# Fitting a nanobody to a Vibrio methyltransferase

The surface our nanobody covered was a patch of strands and loops, with a little helix at one side, on a SAM-dependent methyltransferase from Vibrio. It offered aromatic rings, charged side chains and exposed backbone.

The target sequence, possibly a single domain, was: MKENKVVTSVPQGYRSSGRDDMLEFMPEIYKTVLEIGCGEGEFSKNLNQFVEYWGVEPDADAIALGRDKNSRANFLEGLFPNIEKELPDRYFDVIVCNDIIEHVENTDELFKYFRKKLKKDGCLVASIPNIRHISHLKEMLVFKDWEYKDSGILDRTHLRFFTQKSILTLLERNHFEIIRIKGINSIYGDKEKSISWIKSILKYSIPIFIFGQDIQYMQFGLQARIKEEC

The starting nanobody was: QVQLVESGGGLVQPGGSLRLSCAASGFTISDFVMGWYRQAPGKQRELVARFFPNGFALYADSVKGRFTISGDNAKNTVYLQMNSLKPEDTAVYYCNALLFGSGRYGTGEEYWGQGTQVTVSS

Co-folded model of the target and the binder:
């Protein structure tokens, strides 16, 4: 690795790319959006400027930057449970949680707040890392190791780890039903028919055949709604 | 046509109170998210308070507990009651009205008042 030259800038710029890959999980019609862990509010730039956007973020500096960039947004500094009284009940069409749920120790409590803040026909949109990704399986099964890192699937700040199956179990036990779930960030990438893409198919075909299609994805993106009787 | 007319600004001593009014015409305030912003000399305009159609209110941290936003649908007017005023509250205060749209392609409406000066000085 060459000398590291603007590491602090690159991580922030990378994270503030806004997660436009999550737009496909948004419902077709919505007016009010609450993002949990919004950072500087970069996801909101992917939304129509007249969508009512609310962002919750514990980092005061990020919130201040977000307010400077989007004066129409409702940015709130804080975390659940303390932020709860700053948010209206049964108000949001969509709650967005991009890379948040894995950082929460008591996920069932967080989902209780989702149910309280969502409108009856509202939905949750979330991205969650996949512990079954082939890179982690290789580390665990081939290299016999489990090393916490500063980023990625075994980021040392992650408190909970999920498979597609355990995501569905979490939703079901919290009275949510899945509308759509899809793997994102495939190891095959987006450049089909390149030589690099063809080499990836050949390299990963046998592990994927053995362990399942889900190991190719770094994350799952999802849309879920509250079950009707809740 | 659409108008927002602020009133109630003025000069007040620290610890004093003022009540700002924003009279709306051309639309019904109960359909809009009504707000107050302020801009001090040399600073960016910042949100002070918002009043939502369902009666929910939001406040900037710097004014919580001192300022109260409210609406009177019969008079089509939004108020900002400002108590325990401090020199740092000195600014031009602007009334704002937002109608949010729906979806990625919905349109909205946004209107601004001309502003009213509030000066807090000993």
């Amino acid at each position: 690795m060459k000398e590291n030259k603007v590491v602090t800038s690159v991580p922030q710029g990378y994270r503030s790319s806004g997660r436009d890959d999550m737009l496909e999980f948004m419902p077709e019609i919505y007016k009010t959006v609450l993002e949990i862990g919004c950072g500087e509010g970069e996801f909101s730039k992917n939304l129509n400027q007249f969508v009512e956007y609310w962002g919750v973020e514990p980092d005061a500096d990020a919130i201040a930057l977000g307010r400077d960039k989007n004066s129409r947004a409702n940015f709130l500094e804080g975390l659940f449970p303390n932020i709860e009284k700053e948010l209206p009940d049964r108000y949001f069409d969509v709650i967005v949680c991009n890379d948040i749920i894995e950082h929460v120790e008591n996920t069932d409590e967080l989902f209780k707040y989702f149910r309280k803040k969502l409108k009856k026909d509202g939905c949750l949109v979330a991205s969650i890392p996949n512990i079954r990704h082939i890179s982690h399986l290789k580390e665990m099964l081939v290299f016999k190791d489990w090393e916490y890192k500063d980023s990625g699937i075994l980021d040392r700040t992650h408190l909970r780890f999920f498979t597609q199956k355990s995501i569905l179990t979490l939703l079901e036990r919290n009275h949510f039903e899945i509308i759509r779930i899809k793997g994102i960030n495939s190891i095959y990438g987006d450049k089909e028919k390149s030589i690099s893409w063809i080499k990836s198919i050949l390299k990963y075909s046998i592990p994927i055949f053995i362990f399942g299609q889900d190991i190719q994805y770094m994350q799952f993106g999802l849309q879920a709604r509250i079950k009707e009787e809740c | 046509q659409v108008q927002l007319v602020e009133s109630g600004g003025g000069l007040v001593q620290p610890g004093g109170s003022l009540r700002l009014s924003c009279a709306a015409s051309g639309f019904t305030i109960s359909d809009f998210v009504m707000g107050w912003y302020r801009q001090a000399p040399g600073k960016q305009r910042e949100l002070v308070a918002r009043f939502f159609p369902n009666g929910f209110a939001l406040y900037a941290d710097s004014v919580k507990g001192r300022f109260t936003i409210s609406g009177d649908n019969a008079k089509n007017t939004v108020y900002l009651q400002m108590n325990s005023l401090k020199p740092e509250d000195t600014a031009v205060y602007y009334c704002n009205a937002l109608l949010f749209g729906s979806g990625r392609y919905g349109t909205g409406e946004e209107y601004w008042g001309q502003g009213t000066q509030v000066t807090v000085s000993s």

Residues are numbered sequentially along each chain, not by an antibody scheme. Every structure and binding outcome here was computed, not measured.

## 1. N to G at position 54

We began in the binder's CDR2, where N54 only grazed target P88 and Y91. The glycine mutant's predicted binding was on par with that of the starting design, which remained the current lead. Glycine made no lasting contact, while binder L58 picked up target L76. The asparagine apparently contributed little.

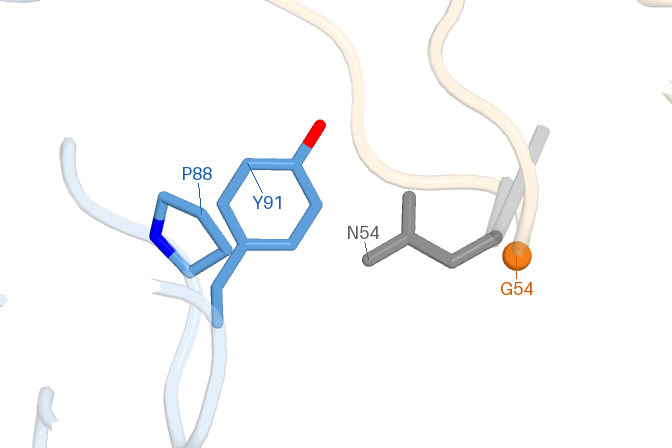
N to G at position 54 near target P88 and Y91, with the old side chain gray, the new one orange and target residues blue. Here and below, any dashes link polar atoms that lie close in one sampled model; some don't hold up in repeat predictions, and the text doesn't count them.

## 2. G to Q at position 101

In CDR3, G101 shared a backbone hydrogen bond with target F50. With glutamine introduced, we saw tighter predicted binding, and this mutant became the current lead. The backbone bond persisted, and binder S102 lost its contact with target K31, so the contacts did not explain the gain.

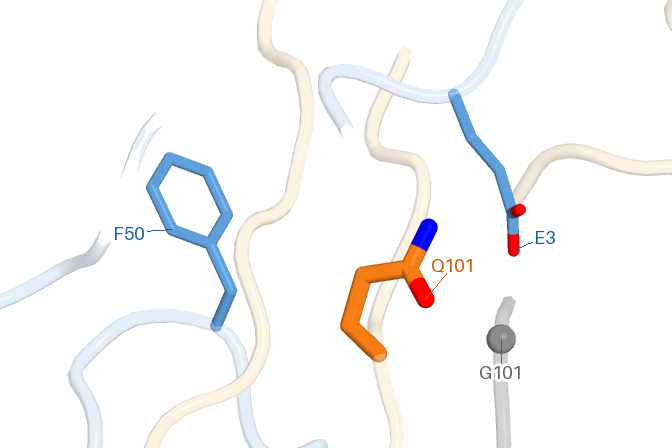
G to Q at position 101, with target E3 and F50.

## 3. F to Y at position 100

Next door, binder F100 rested against target K31, F50, V51 and E52. With tyrosine, predicted affinity went up, and the mutation was carried forward.

The ring traded K31 for target R72, and the residue now hydrogen-bonded to the R72 backbone and to target N74. The added hydroxyl probably reached polar partners that phenylalanine could not use, while the ring preserved most of the packing.

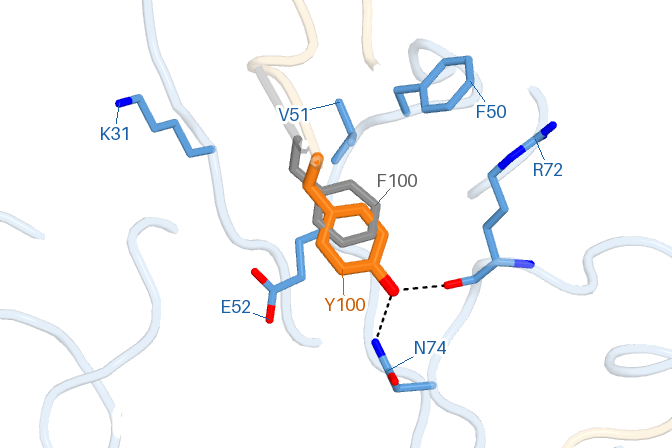
F to Y at position 100, with target K31, F50, V51, E52, R72 and N74.

## 4. E to Y at position 110

E110, in CDR3, lay against target F50 and R72 and formed a salt bridge with the arginine. Tyrosine yielded a binder predicted to grip far less firmly than the current lead, and it was dropped. The mutant could not be placed reliably on the target. Losing the negative charge opposite R72 was a plausible cause, as was the added bulk.

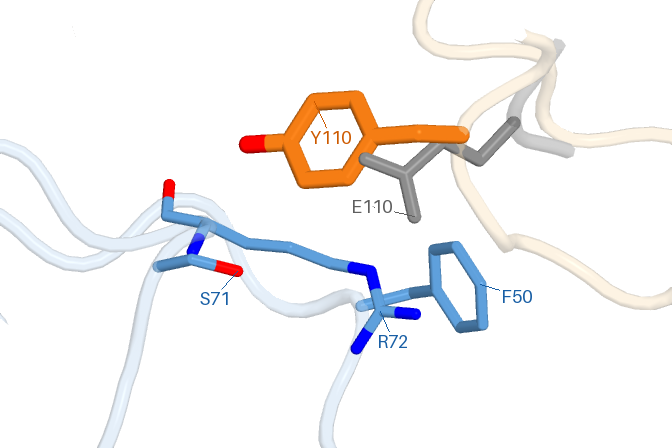
E to Y at position 110, overlaid on the earlier pose, with target F50, S71 and R72.

## 5. L to Y at position 98

CDR3 residue L98 also touched target F50 and R72. The tyrosine mutant's computed binding was far weaker than the current lead's, so leucine stayed.

Tyrosine kept both partners, and binder F52 and N54 gained contacts. However, binder Y37 lost its hydrogen bond to the target S71 backbone, and binder Y100 lost its packing against R72 and its bond to target N74. The larger ring seemed to push its neighbours out of position.

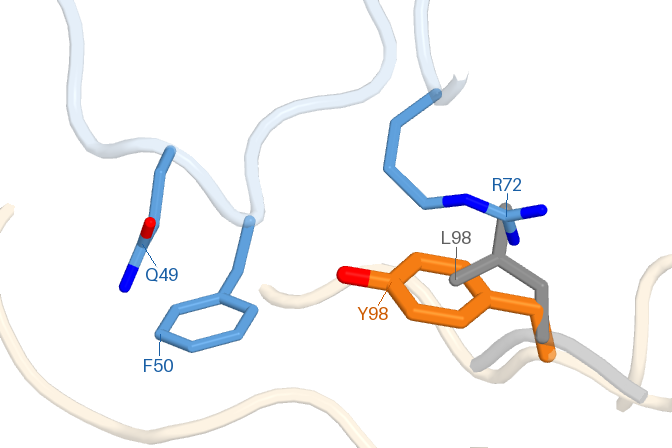
L to Y at position 98, with target Q49, F50 and R72.

## 6. Q to G at position 101

In the current lead, binder Q101 leaned on target F50 as well as bonding to its backbone. When glycine returned, we saw predicted binding hold steady, and glutamine was retained. The backbone bond survived, and the backbone of binder R104 gained one to target N48. With Y100 present, the glutamine side chain appeared dispensable.

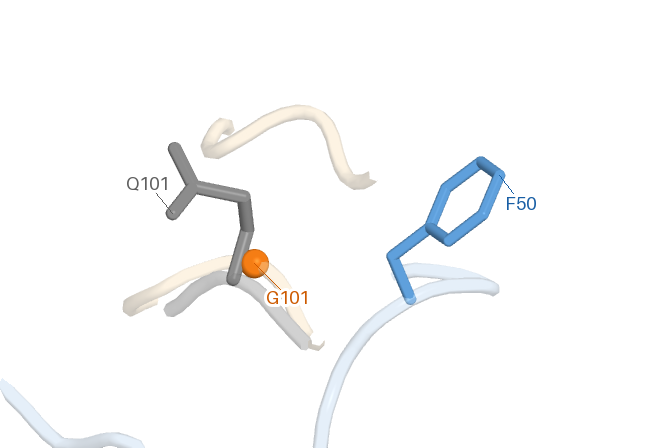
Q to G at position 101, with target F50.

## 7. G to N at position 103

Further along CDR3, G103 made a backbone-to-backbone hydrogen bond with target Y30. With asparagine, modelled affinity rose, giving us a new lead.

N103 kept that bond, added hydrogen bonds to the backbone of target E28 and Y30, and nestled against target I29 and Y30. Binder Y105 also reached I29. A short amide can satisfy exposed backbone groups, which probably suited this target loop.

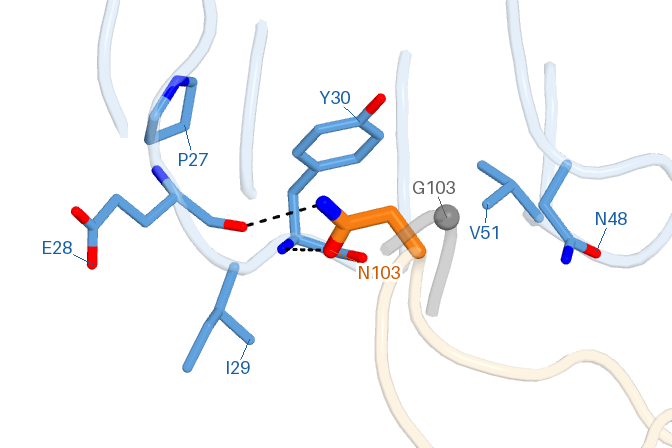
G to N at position 103, with target P27, E28, I29, Y30, N48 and V51.

## 8. S to Y at position 102

Binder S102 sat against target K31. Tyrosine yielded a mutant expected to grip about as firmly as the current lead, and it was not adopted. The ring spread across target I29, Y30 and K31, but binder Y100 came away from target F50, and binder N103 from I29. The gains and losses may have cancelled.

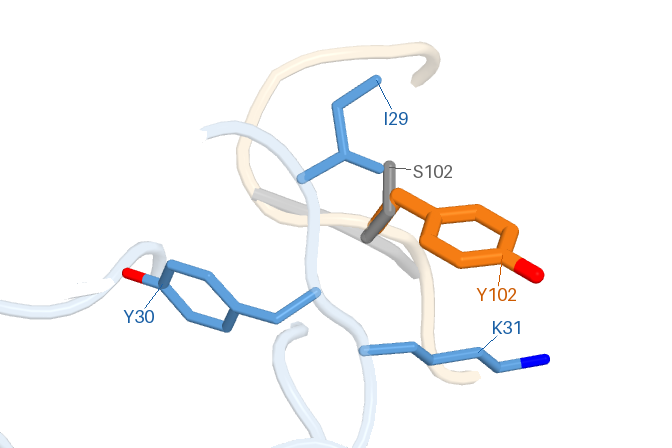
S to Y at position 102, with target I29, Y30 and K31.

## 9. G to Y at position 108

G108, also in CDR3, just brushed target F50. The tyrosine mutant's predicted binding roughly matched the current lead's, so glycine remained.

Y108 met target V7, F50 and R72 and formed a backbone bond with V7. Meanwhile, binder L98 and Y100 lost F50, Y100 lost its bond to target N74, and binder R45 approached the similarly charged target K2. The new contacts seemed to come at the expense of existing ones.

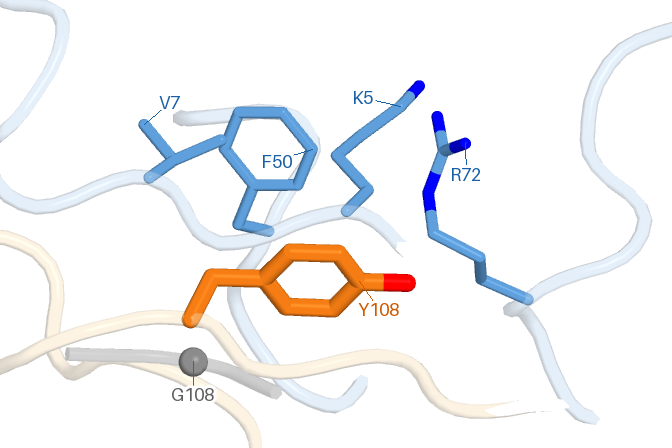
G to Y at position 108, with target K5, V7, F50 and R72.

## 10. S to V at position 102

We returned to binder S102 and its contact with target K31. With valine introduced, we saw looser predicted binding, and serine stayed. Valine only skimmed target I29, Y30 and K31, and binder Y105 lost I29. Perhaps this branched side chain offered neither serine's close fit nor tyrosine's compensating reach.

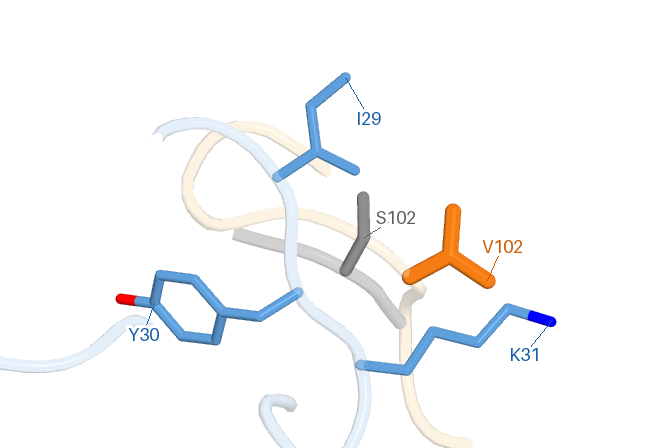
S to V at position 102, with target I29, Y30 and K31.

## 11. L to V at position 58

In CDR2, L58 contacted target W54 and N74. With valine, computed affinity was essentially flat, and the current lead stood. The shorter side chain kept W54 but lost N74, and binder Y105 left target I29. Hydrophobic contact with the tryptophan may have been enough here.

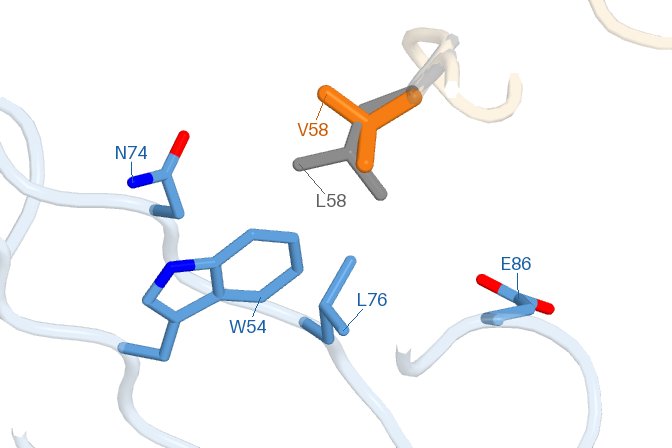
L to V at position 58, with target W54, N74, L76 and E86.

## 12. G to I at position 108

Binder G108 still made only glancing contact with target F50. Isoleucine yielded a binder predicted to hold less firmly than the current lead, and it was set aside.

I108 pressed on target F50 and R72, and some contacts appeared elsewhere. As with tyrosine, though, binder L98 lost F50 and binder Y100 lost its bond to target N74. This time binder Y37 also lost its bond to target S71. Bulk here probably disturbed the neighbours, and isoleucine lacked tyrosine's offsetting contact with target V7.

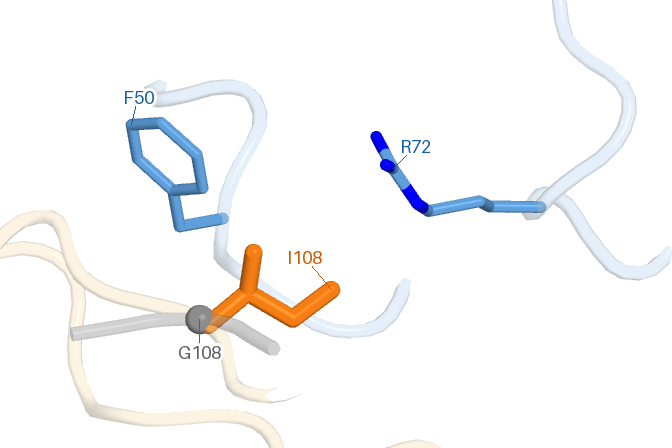
G to I at position 108, with target F50 and R72.

## 13. F to K at position 52

The CDR2 residue F52 lay against target W54. The lysine mutant's predicted binding was far weaker than the current lead's, and phenylalanine stayed. No dependable bound arrangement emerged, so we had no new contacts to read. A flexible, charged side chain was presumably a poor substitute for a ring beside tryptophan.

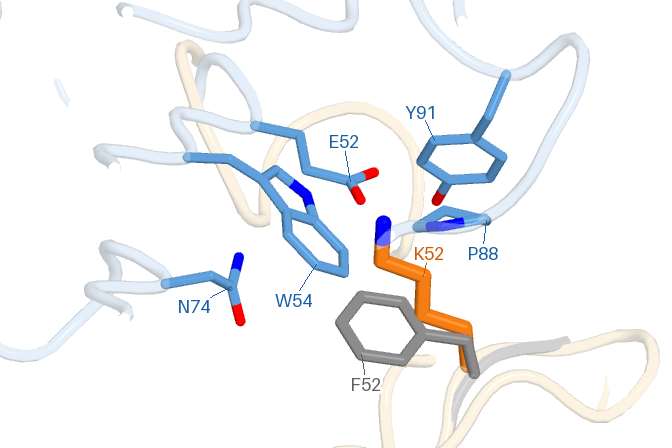
F to K at position 52, overlaid on the earlier pose, with target E52, W54, N74, P88 and Y91.

## 14. N to K at position 54

Binder N54 sat at the fringe of the interface, scarcely reaching target P88 and Y91. With lysine introduced, we saw far looser predicted binding, and the mutation was discarded. The mutant's placement was uncertain, so contacts could not explain the drop. Since glycine had been tolerated, lysine's length or charge was a likelier cause than loss of the amide.

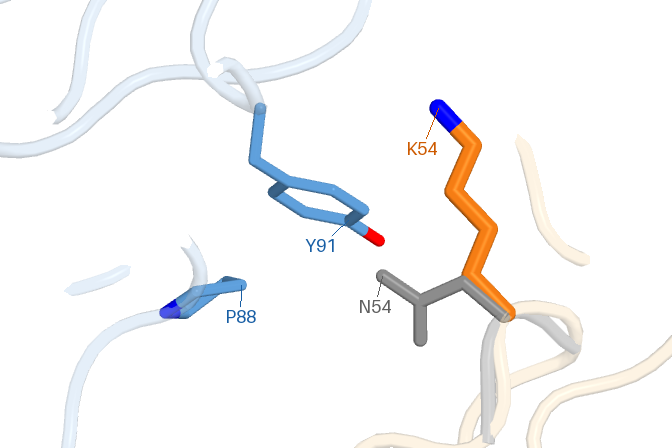
N to K at position 54, overlaid on the earlier pose, with target P88 and Y91.

## 15. Y to V at position 100

Binder Y100 touched target F50, V51, E52 and R72, and hydrogen-bonded to target N74 and the R72 backbone. With valine, predicted affinity went down, so tyrosine was kept. Valine reached only E52, and new contacts from binder F52 and N54 did not make up the difference. Losing both ring and hydroxyl was the likely reason.

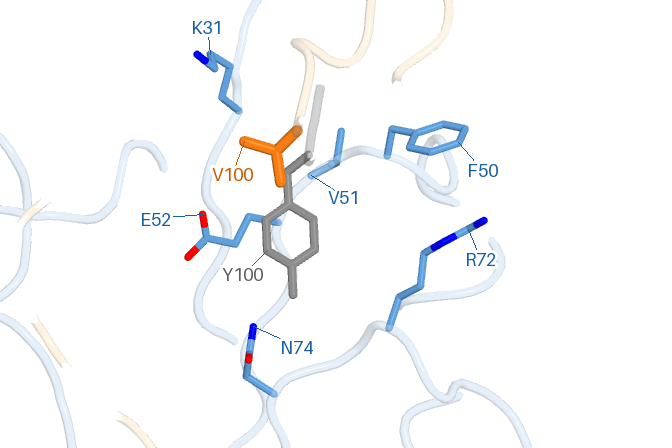
Y to V at position 100, with target K31, F50, V51, E52, R72 and N74.

## The resulting design and what the target wanted

The best design carried G to Q at position 101, F to Y at position 100 and G to N at position 103. Its predicted binding was far better than the starting nanobody's, and its interface was modelled with confidence.

Its sequence was: QVQLVESGGGLVQPGGSLRLSCAASGFTISDFVMGWYRQAPGKQRELVARFFPNGFALYADSVKGRFTISGDNAKNTVYLQMNSLKPEDTAVYYCNALLYQSNRYGTGEEYWGQGTQVTVSS

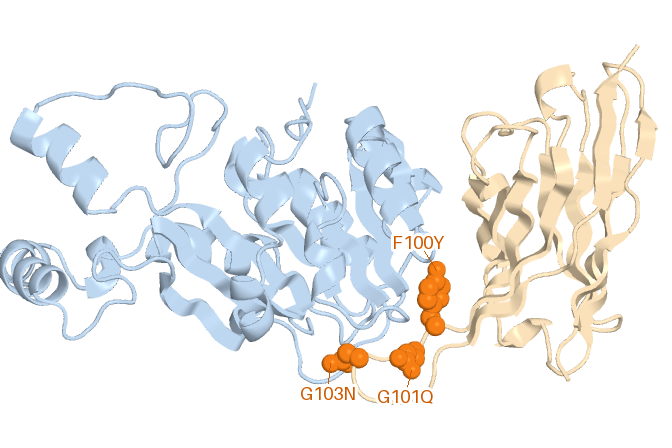
The whole final complex, with the target pale blue, the binder pale orange and side chains that differ from the start as orange spheres.

In CDR3, the predictions favored side chains that combined packing with hydrogen bonds to the target's backbone: tyrosine at 100, beside target R72 and N74, and asparagine at 103, against the target loop from E28 to Y30. They also favored keeping leucine at 98 against target F50 and R72, glutamate at 110 opposite R72, and phenylalanine at 52 on target W54. Binder Y37, R50, F56 and K64 made further contacts but were never varied.

There was some latitude at binder position 58 for leucine or valine, at 102 for serine or tyrosine, and at 101 for glutamine or glycine once Y100 was present. Neither larger residue tried at 108 improved on glycine. The predictions argued against lysine at 52 or 54, valine at 100 or 102, tyrosine at 98 or 110, and isoleucine at 108. More broadly, they favored adding contacts without crowding those already made around target F50 and R72.